# Replacing side chains in a minibinder against transposase OrfB

The target was transposase OrfB from Roseobacteraceae, in a stretch that may represent just one domain of the protein. The binding site was mostly helical, with some loop residues, and offered aliphatic and aromatic side chains alongside charged ones.

Target sequence: MSVGRLEEERLVAGMIELTRQYGRYGYRRTAALLRDAGWQVNDKRVERLWRREGLKVPMNDQRRGGSG

The starting binder, 84 residues long: SSFLEHAQLFLRLVTELMKVWENDDSQTARSLRAFIRELERLIEELKRNMGNPRKRARIEDRIIDVMGVINQLVLMKLEEDANQ

Folding the sequences together gives this model.
Amino acid sequence: MSVGRLEEERLVAGMIELTRQYGRYGYRRTAALLRDAGWQVNDKRVERLWRREGLKVPMNDQRRGGSG
Amino acid sequence: SSFLEHAQLFLRLVTELMKVWENDDSQTARSLRAFIRELERLIEELKRNMGNPRKRARIEDRIIDVMGVINQLVLMKLEEDANQ
């Protein structure tokens, strides 16, 4: 059975949001951990992908009346 | 909510998401399963050490690292699937 694309997006957004409040994980540290696990990745790809997908989190939860 | 509650919720969300890749043998899916297993182990270790502040802090830091790697692997897997 396939999970719908909208449901997948909600799960991913929830996972990202849960980690946001516990500080930041450095993209270099994430890349290093991936390399320890056998991945051949560079810091630039890891950083680019996270920034692009992380910025898709709805902006409404960060608005504070300043852009009315 | 506590850190433990948030880590447990993260695990539930990623476990549900992994049903999409239940029969996927890609390197990314295999890595996700391995890191999810590590997260499970760390959460159990955290429960056992809630009364020891120094050990608790160290385990929480590792959980944060592992959750970050899992997030990245999920994003990479989604990119891979979109390019097929």

The binder's first helix lay along the target's Leu11, Met15, Leu18 and Tyr22, its second met the loop holding target Trp39, and its third ran past target Thr19, Leu34 and Trp50. Each trial applied script-chosen replacements to the best design so far. All structures and outcomes here came from modelling, so they are plausible predictions that no experiment has checked.

## Trial 1: Glu79 to Arg

With Glu79 to Arg, the predicted grip on the target was no tighter or looser than the starting design's. In the third helix, the glutamate had formed a salt bridge with target Arg45 and touched target Leu49. Arginine lost both and sat near the like charge of target Arg52. That looked unfavorable, so the contacts did not explain the tie. Glu79 stayed.

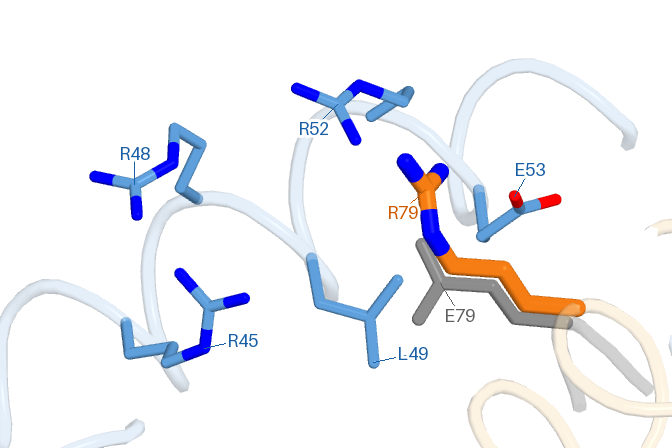
Binder Glu79 to Arg near target Arg45, Leu49 and Arg52, with the old side chain gray, the new one orange and target residues blue. In every panel, a dashed line is a polar contact in that particular model; the discussion ignores those that don't recur across predictions.

## Trial 2: Phe10 to Trp

The predicted outcome for Phe10 to Trp was a loss against the best design so far. This first-helix phenylalanine lay against the target's Met15, Leu18 and Thr19. Tryptophan kept those neighbors and added a hydrogen bond to the Met15 backbone, but binder His6 lost touch with target Leu18. The larger ring may have crowded the patch, and Phe10 was retained.

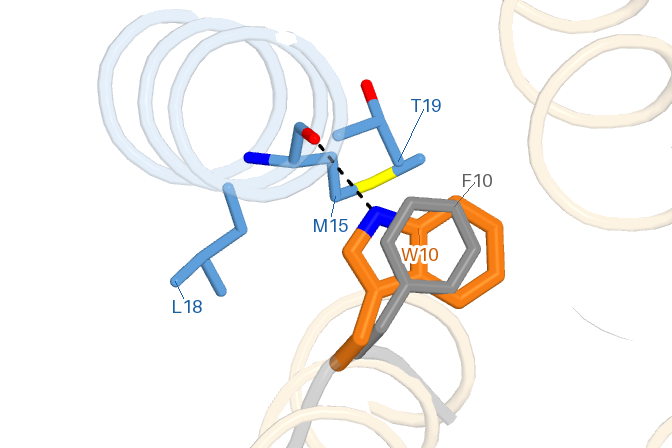
Binder Phe10 to Trp beside target Met15, Leu18 and Thr19.

## Trial 3: Phe10 to Tyr

When it came to Phe10 to Tyr, modelled binding stayed about where it was. Tyrosine met the same target residues, Met15, Leu18 and Thr19. A six-membered ring apparently suited the space with or without a hydroxyl, and the replacement was not carried forward.

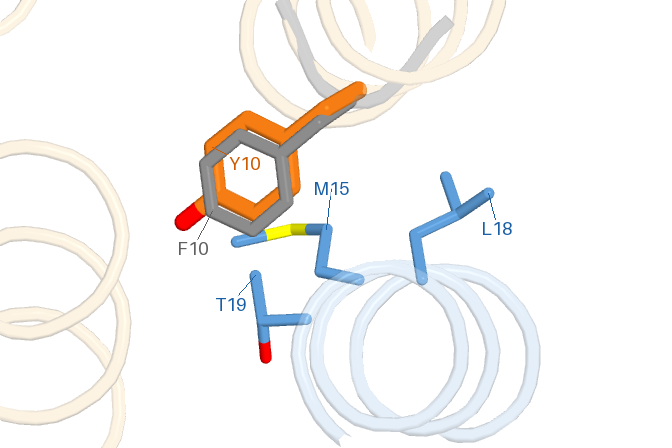
Binder Phe10 to Tyr with target Met15, Leu18 and Thr19.

## Trial 4: Phe3 to Leu

As for Phe3 to Leu, predicted binding was essentially unaffected. Near the start of the first helix, both side chains rested against target Tyr22, which suggested that this nonpolar contact did not require an aromatic ring. Phe3 remained.

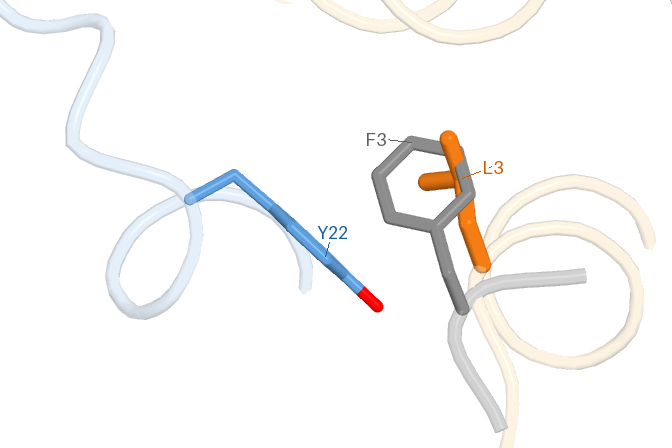
Binder Phe3 to Leu next to target Tyr22.

## Trial 5: His6 to Asp

The computed result for His6 to Asp was roughly unaltered binding. The first-helix histidine touched the target's Leu18 and Tyr22 and hydrogen-bonded to the latter. Aspartate preserved all of that and added a hydrogen bond to target Gln21, while binder Asp61 gained a salt bridge with target Arg24. Exposed polar contacts compete with water, which may be why these brought no net benefit. The starting design stayed in place.

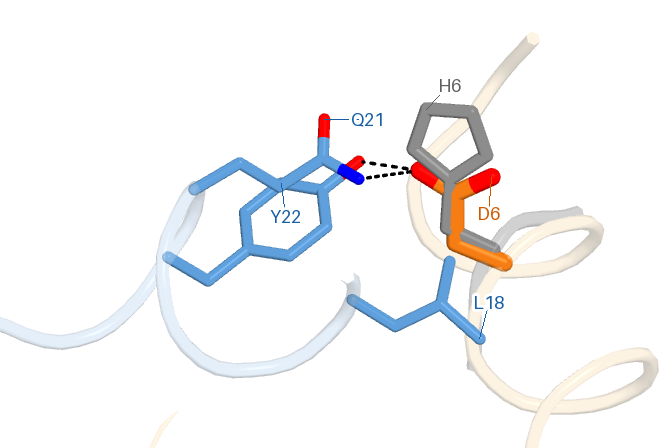
Binder His6 to Asp among target Leu18, Gln21 and Tyr22.

## Trial 6: Gly68 to Val and Val69 to Trp

The variant with Gly68 to Val and Val69 to Trp came out far behind in predicted affinity. In the third helix, Gly68 had only grazed target Thr30, while Val69 nestled against the target's Thr30, Leu33 and Leu34. The new valine reached target Tyr25, but the tryptophan kept only Leu33, and binder Phe35 lost target Ala37. The added bulk probably kept the helix from seating well, although neither replacement could be blamed individually. Both were dropped.

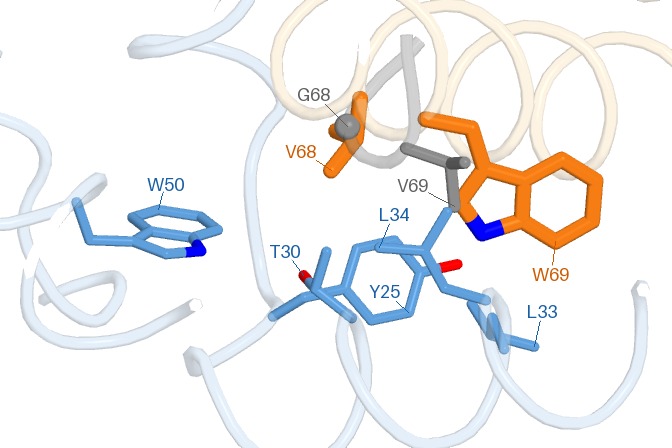
Binder Gly68 to Val and Val69 to Trp near target Tyr25, Thr30, Leu33 and Leu34.

## Trial 7: Phe3 to Trp

Phe3 to Trp gave a looser predicted grip than before. Tryptophan still leaned on target Tyr22, and binder Asn71 even picked up target Met15, so the contacts offered no clear cause. Since leucine had been tolerated, size was a plausible limit. Phe3 was kept.

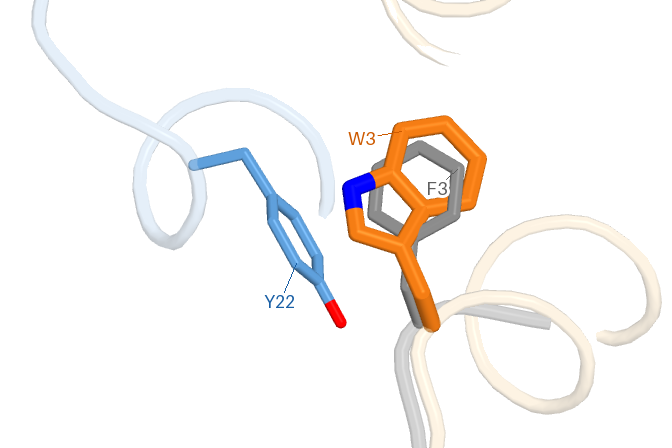
Binder Phe3 to Trp beside target Tyr22.

## Trial 8: Asn71 to Trp

Against the best design so far, Asn71 to Trp was a predicted loss. This third-helix asparagine touched target Ile16 and hydrogen-bonded to target Thr19. Tryptophan spread across the target's Met15, Ile16, Thr19, Trp50 and Leu55 but gave up that bond. Binder His6 also lost its hydrogen bond to target Tyr22, and binder Leu13 and Val20 lost contacts. The wider coverage seemingly failed to repay the lost bonds and disturbed fit, so Asn71 stayed.

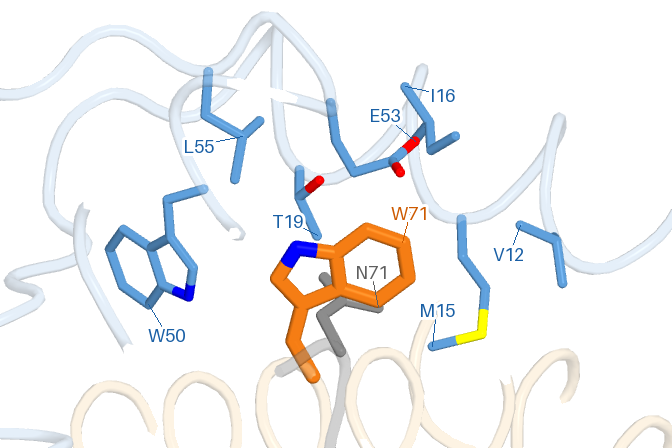
Binder Asn71 to Trp among target Met15, Ile16, Thr19, Trp50 and Leu55.

## Trial 9: Gln72 to Ile

With Gln72 to Ile, modelled binding got better. Both side chains reached from the third helix to the target's Thr30, Leu34, Val46 and Trp50. These neighbors are largely nonpolar, and burying an amide without a hydrogen-bond partner is costly. Isoleucine likely filled the same site without that penalty. This became the best design so far.

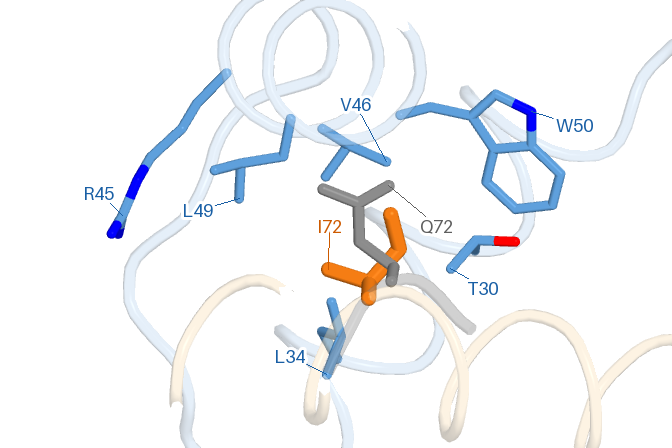
Binder Gln72 to Ile among target Thr30, Leu34, Val46 and Trp50.

## Trial 10: Leu9 to Ile and Met76 to Gln

Under Leu9 to Ile together with Met76 to Gln, predicted binding suffered. Position 9, in the first helix, touched target Leu18 either way. In the third helix, Met76 had lain against the target's Trp39, Val41 and Leu49, whereas glutamine kept only Leu49 and hydrogen-bonded to target Arg45. Lost nonpolar contact was the likelier cause, but the trial did not separate the replacements. Neither was kept.

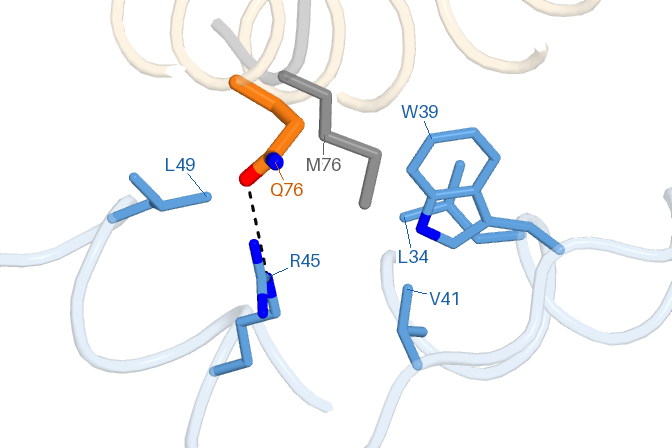
Binder Met76 to Gln near target Trp39, Val41, Arg45 and Leu49.

## Trial 11: Gln27 to Arg and Met67 to Phe

Computed binding for Gln27 to Arg with Met67 to Phe was tighter. In the second helix, arginine kept glutamine's contact with target Trp39 and added a hydrogen bond to the backbone of target Gly38. In the third, phenylalanine took over methionine's contact with target Thr19. The new bond or the more rigid ring could have helped, even as binder Val20 lost target Val3 and binder Met76 lost target Leu49. Both replacements joined Ile72, with the credit unresolved.

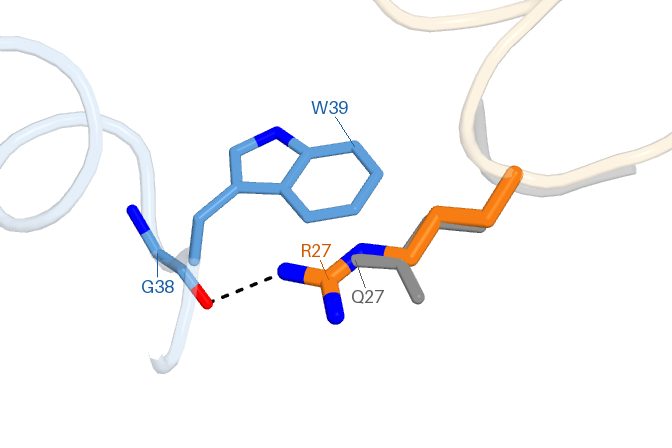
Binder Gln27 to Arg beside target Gly38 and Trp39.

## Trial 12: His6 to Asp

The predicted affinity of the His6 to Asp variant came out ahead of the best design so far. Aspartate again kept histidine's contacts with the target's Leu18 and Tyr22, including the Tyr22 hydrogen bond, but made no bond to Gln21. Binder Phe10 shifted from target Thr19 to Leu18, binder Val20 regained target Val3, and binder Asn71 gained target Met15.

The same replacement had been neutral in trial 5, so its value apparently depended on the rest of the binder, perhaps through a small change in how the helices settled. Asp6 was carried forward.

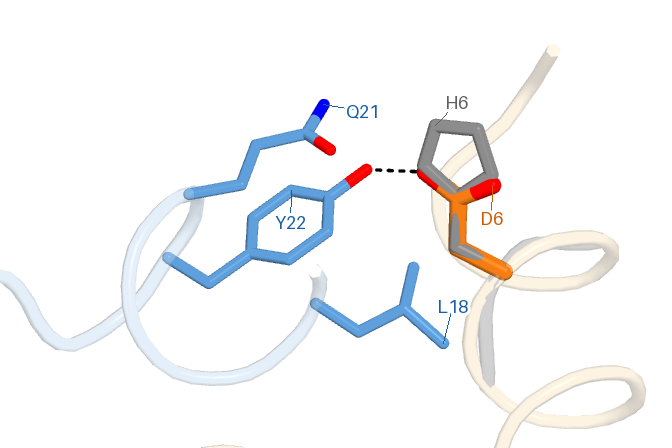
Binder His6 to Asp with target Leu18, Gln21 and Tyr22.

## Trial 13: Asn71 to Phe

Asn71 to Phe loosened the predicted grip. By now the asparagine touched the target's Met15, Ile16 and Trp50, and hydrogen-bonded to target Thr19 and the Ile16 backbone. Phenylalanine retained only nonpolar contact with Ile16 and Trp50, and binder Leu75 lost target Trp50. As with tryptophan, a ring seemed a poor substitute for a small amide with hydrogen-bond partners. Asn71 remained.

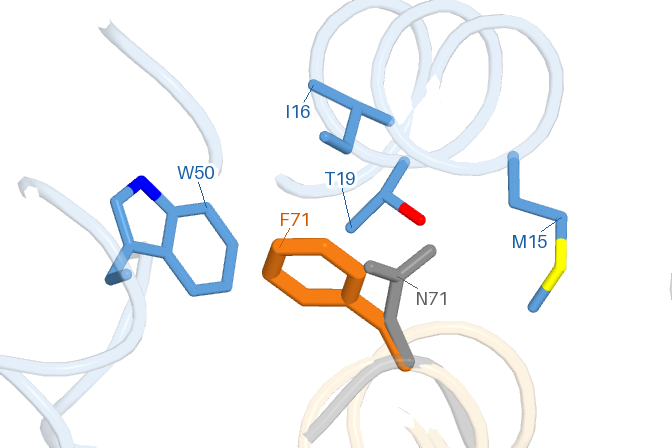
Binder Asn71 to Phe near target Met15, Ile16, Thr19 and Trp50.

## Trial 14: Ile70 to Leu

The modelled outcome for Ile70 to Leu was a wash. Either third-helix side chain only brushed target Met15, though binder Val74 gained contact with it in the variant. Exchanging isomers at such a marginal contact probably mattered little, and Ile70 stayed.

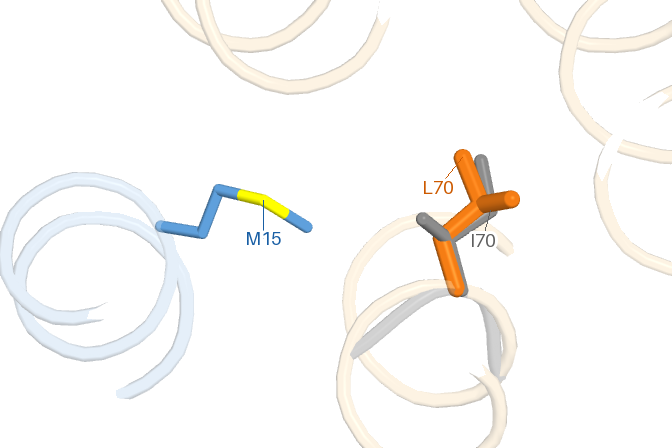
Binder Ile70 to Leu near target Met15.

## Trial 15: Val14 to Ile and Leu78 to Lys

When it came to Val14 to Ile with Leu78 to Lys, predicted binding held about level. Position 14, in the first helix, kept its contact with target Met15. In the third helix, Leu78 had scarcely reached the target's Glu8 and Val12, whereas lysine formed a salt bridge with Glu8. Binder Asn71 meanwhile lost target Met15. The effects may have been small or may have cancelled, and neither replacement was adopted.

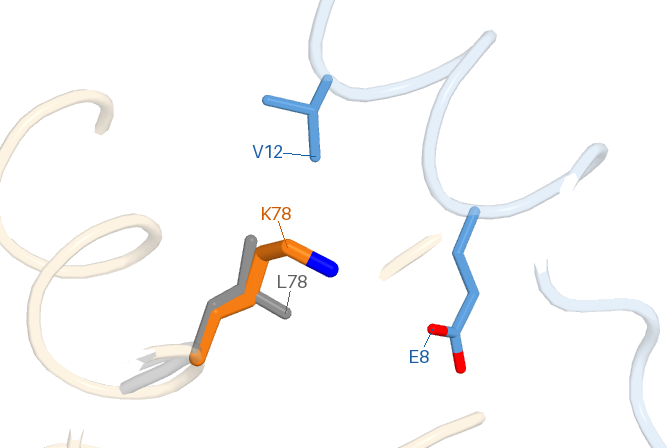
Binder Leu78 to Lys near target Glu8 and Val12.

## Trial 16: Leu73 to Phe

As for Leu73 to Phe, computed binding suffered. Both third-helix side chains touched the target's Leu34 and Trp39, but with phenylalanine, binder Thr28, Leu75 and Met76 lost target Trp39, Trp50 and Val41, respectively. The ring may have pushed the surrounding surfaces apart. Leu73 was retained.

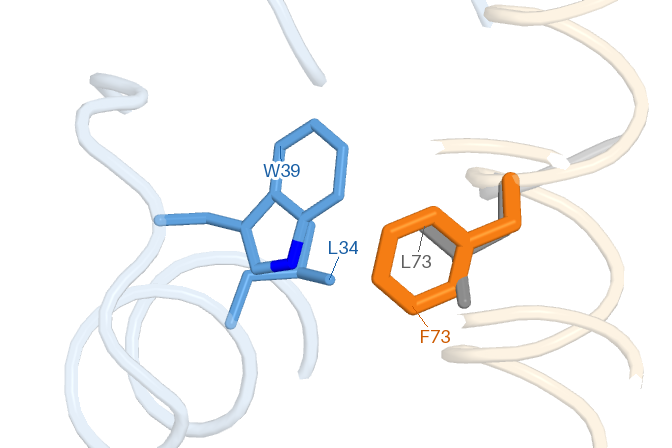
Binder Leu73 to Phe beside target Leu34 and Trp39.

## Trial 17: Phe10 to Ser

The computed result for Phe10 to Ser was far weaker binding. The ring had covered the target's Met15 and Leu18, while serine hardly reached Leu18. Binder Asn71 also lost nonpolar contact with target Ile16 and Trp50, and binder Leu75 lost Trp50. Serine presumably left a hydrophobic gap that new contacts from binder Ile72 and Val74 could not offset. Phe10 stayed.

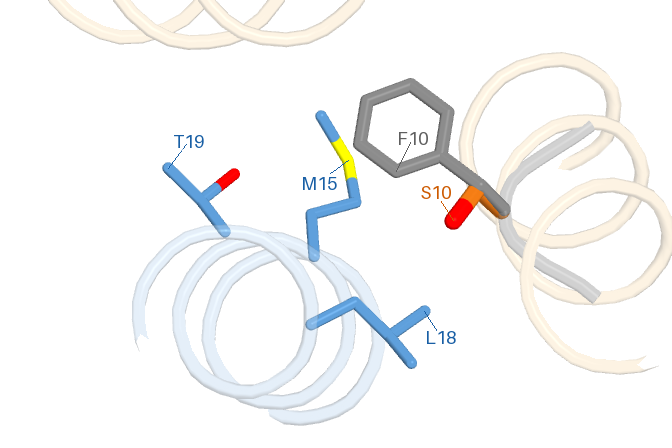
Binder Phe10 to Ser with target Met15, Leu18 and Thr19.

## The final design

The best design overall came from trial 12 and carried His6 to Asp, Gln27 to Arg, Met67 to Phe and Gln72 to Ile. It was predicted to bind far better than the starting design, and its interface was modelled with confidence.

Final sequence: SSFLEDAQLFLRLVTELMKVWENDDSRTARSLRAFIRELERLIEELKRNMGNPRKRARIEDRIIDVFGVINILVLMKLEEDANQ

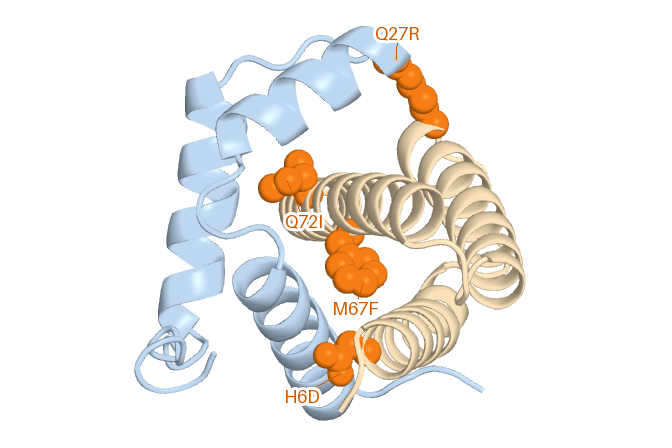
The whole final complex, with the target pale blue, the binder pale orange and side chains that differ from the start as orange spheres.

## What this target wants from a binder

The predictions favored nonpolar side chains sized to their sites. Binder position 10 needed a Phe or Tyr ring over the target's Met15 and Leu18, with Trp apparently too large and Ser much too small. Position 72 did better with Ile than Gln against the target's Leu34, Val46 and Trp50. Near target Trp39, Leu suited position 73, and Met seemed worth keeping at 76, though it was only replaced as part of a pair. Position 3 accepted Phe or Leu against target Tyr22.

Among polar contacts, the predictions favored Asn71 hydrogen-bonded to target Thr19 and the Ile16 backbone. They also favored Arg27 at the target's Gly38 and Trp39 loop together with Phe67 at target Thr19, and Asp6 at target Tyr22 once the other retained replacements were present.

The main thing to avoid was excess bulk: Trp at binder position 3 or 10, Trp or Phe at 71, Phe at 73, and the combination of Val68 and Trp69 all weakened predicted binding. An extra hydrogen bond or salt bridge was no guarantee of a modelled gain, and matching a side chain's size and polarity to its neighbors was the better guide.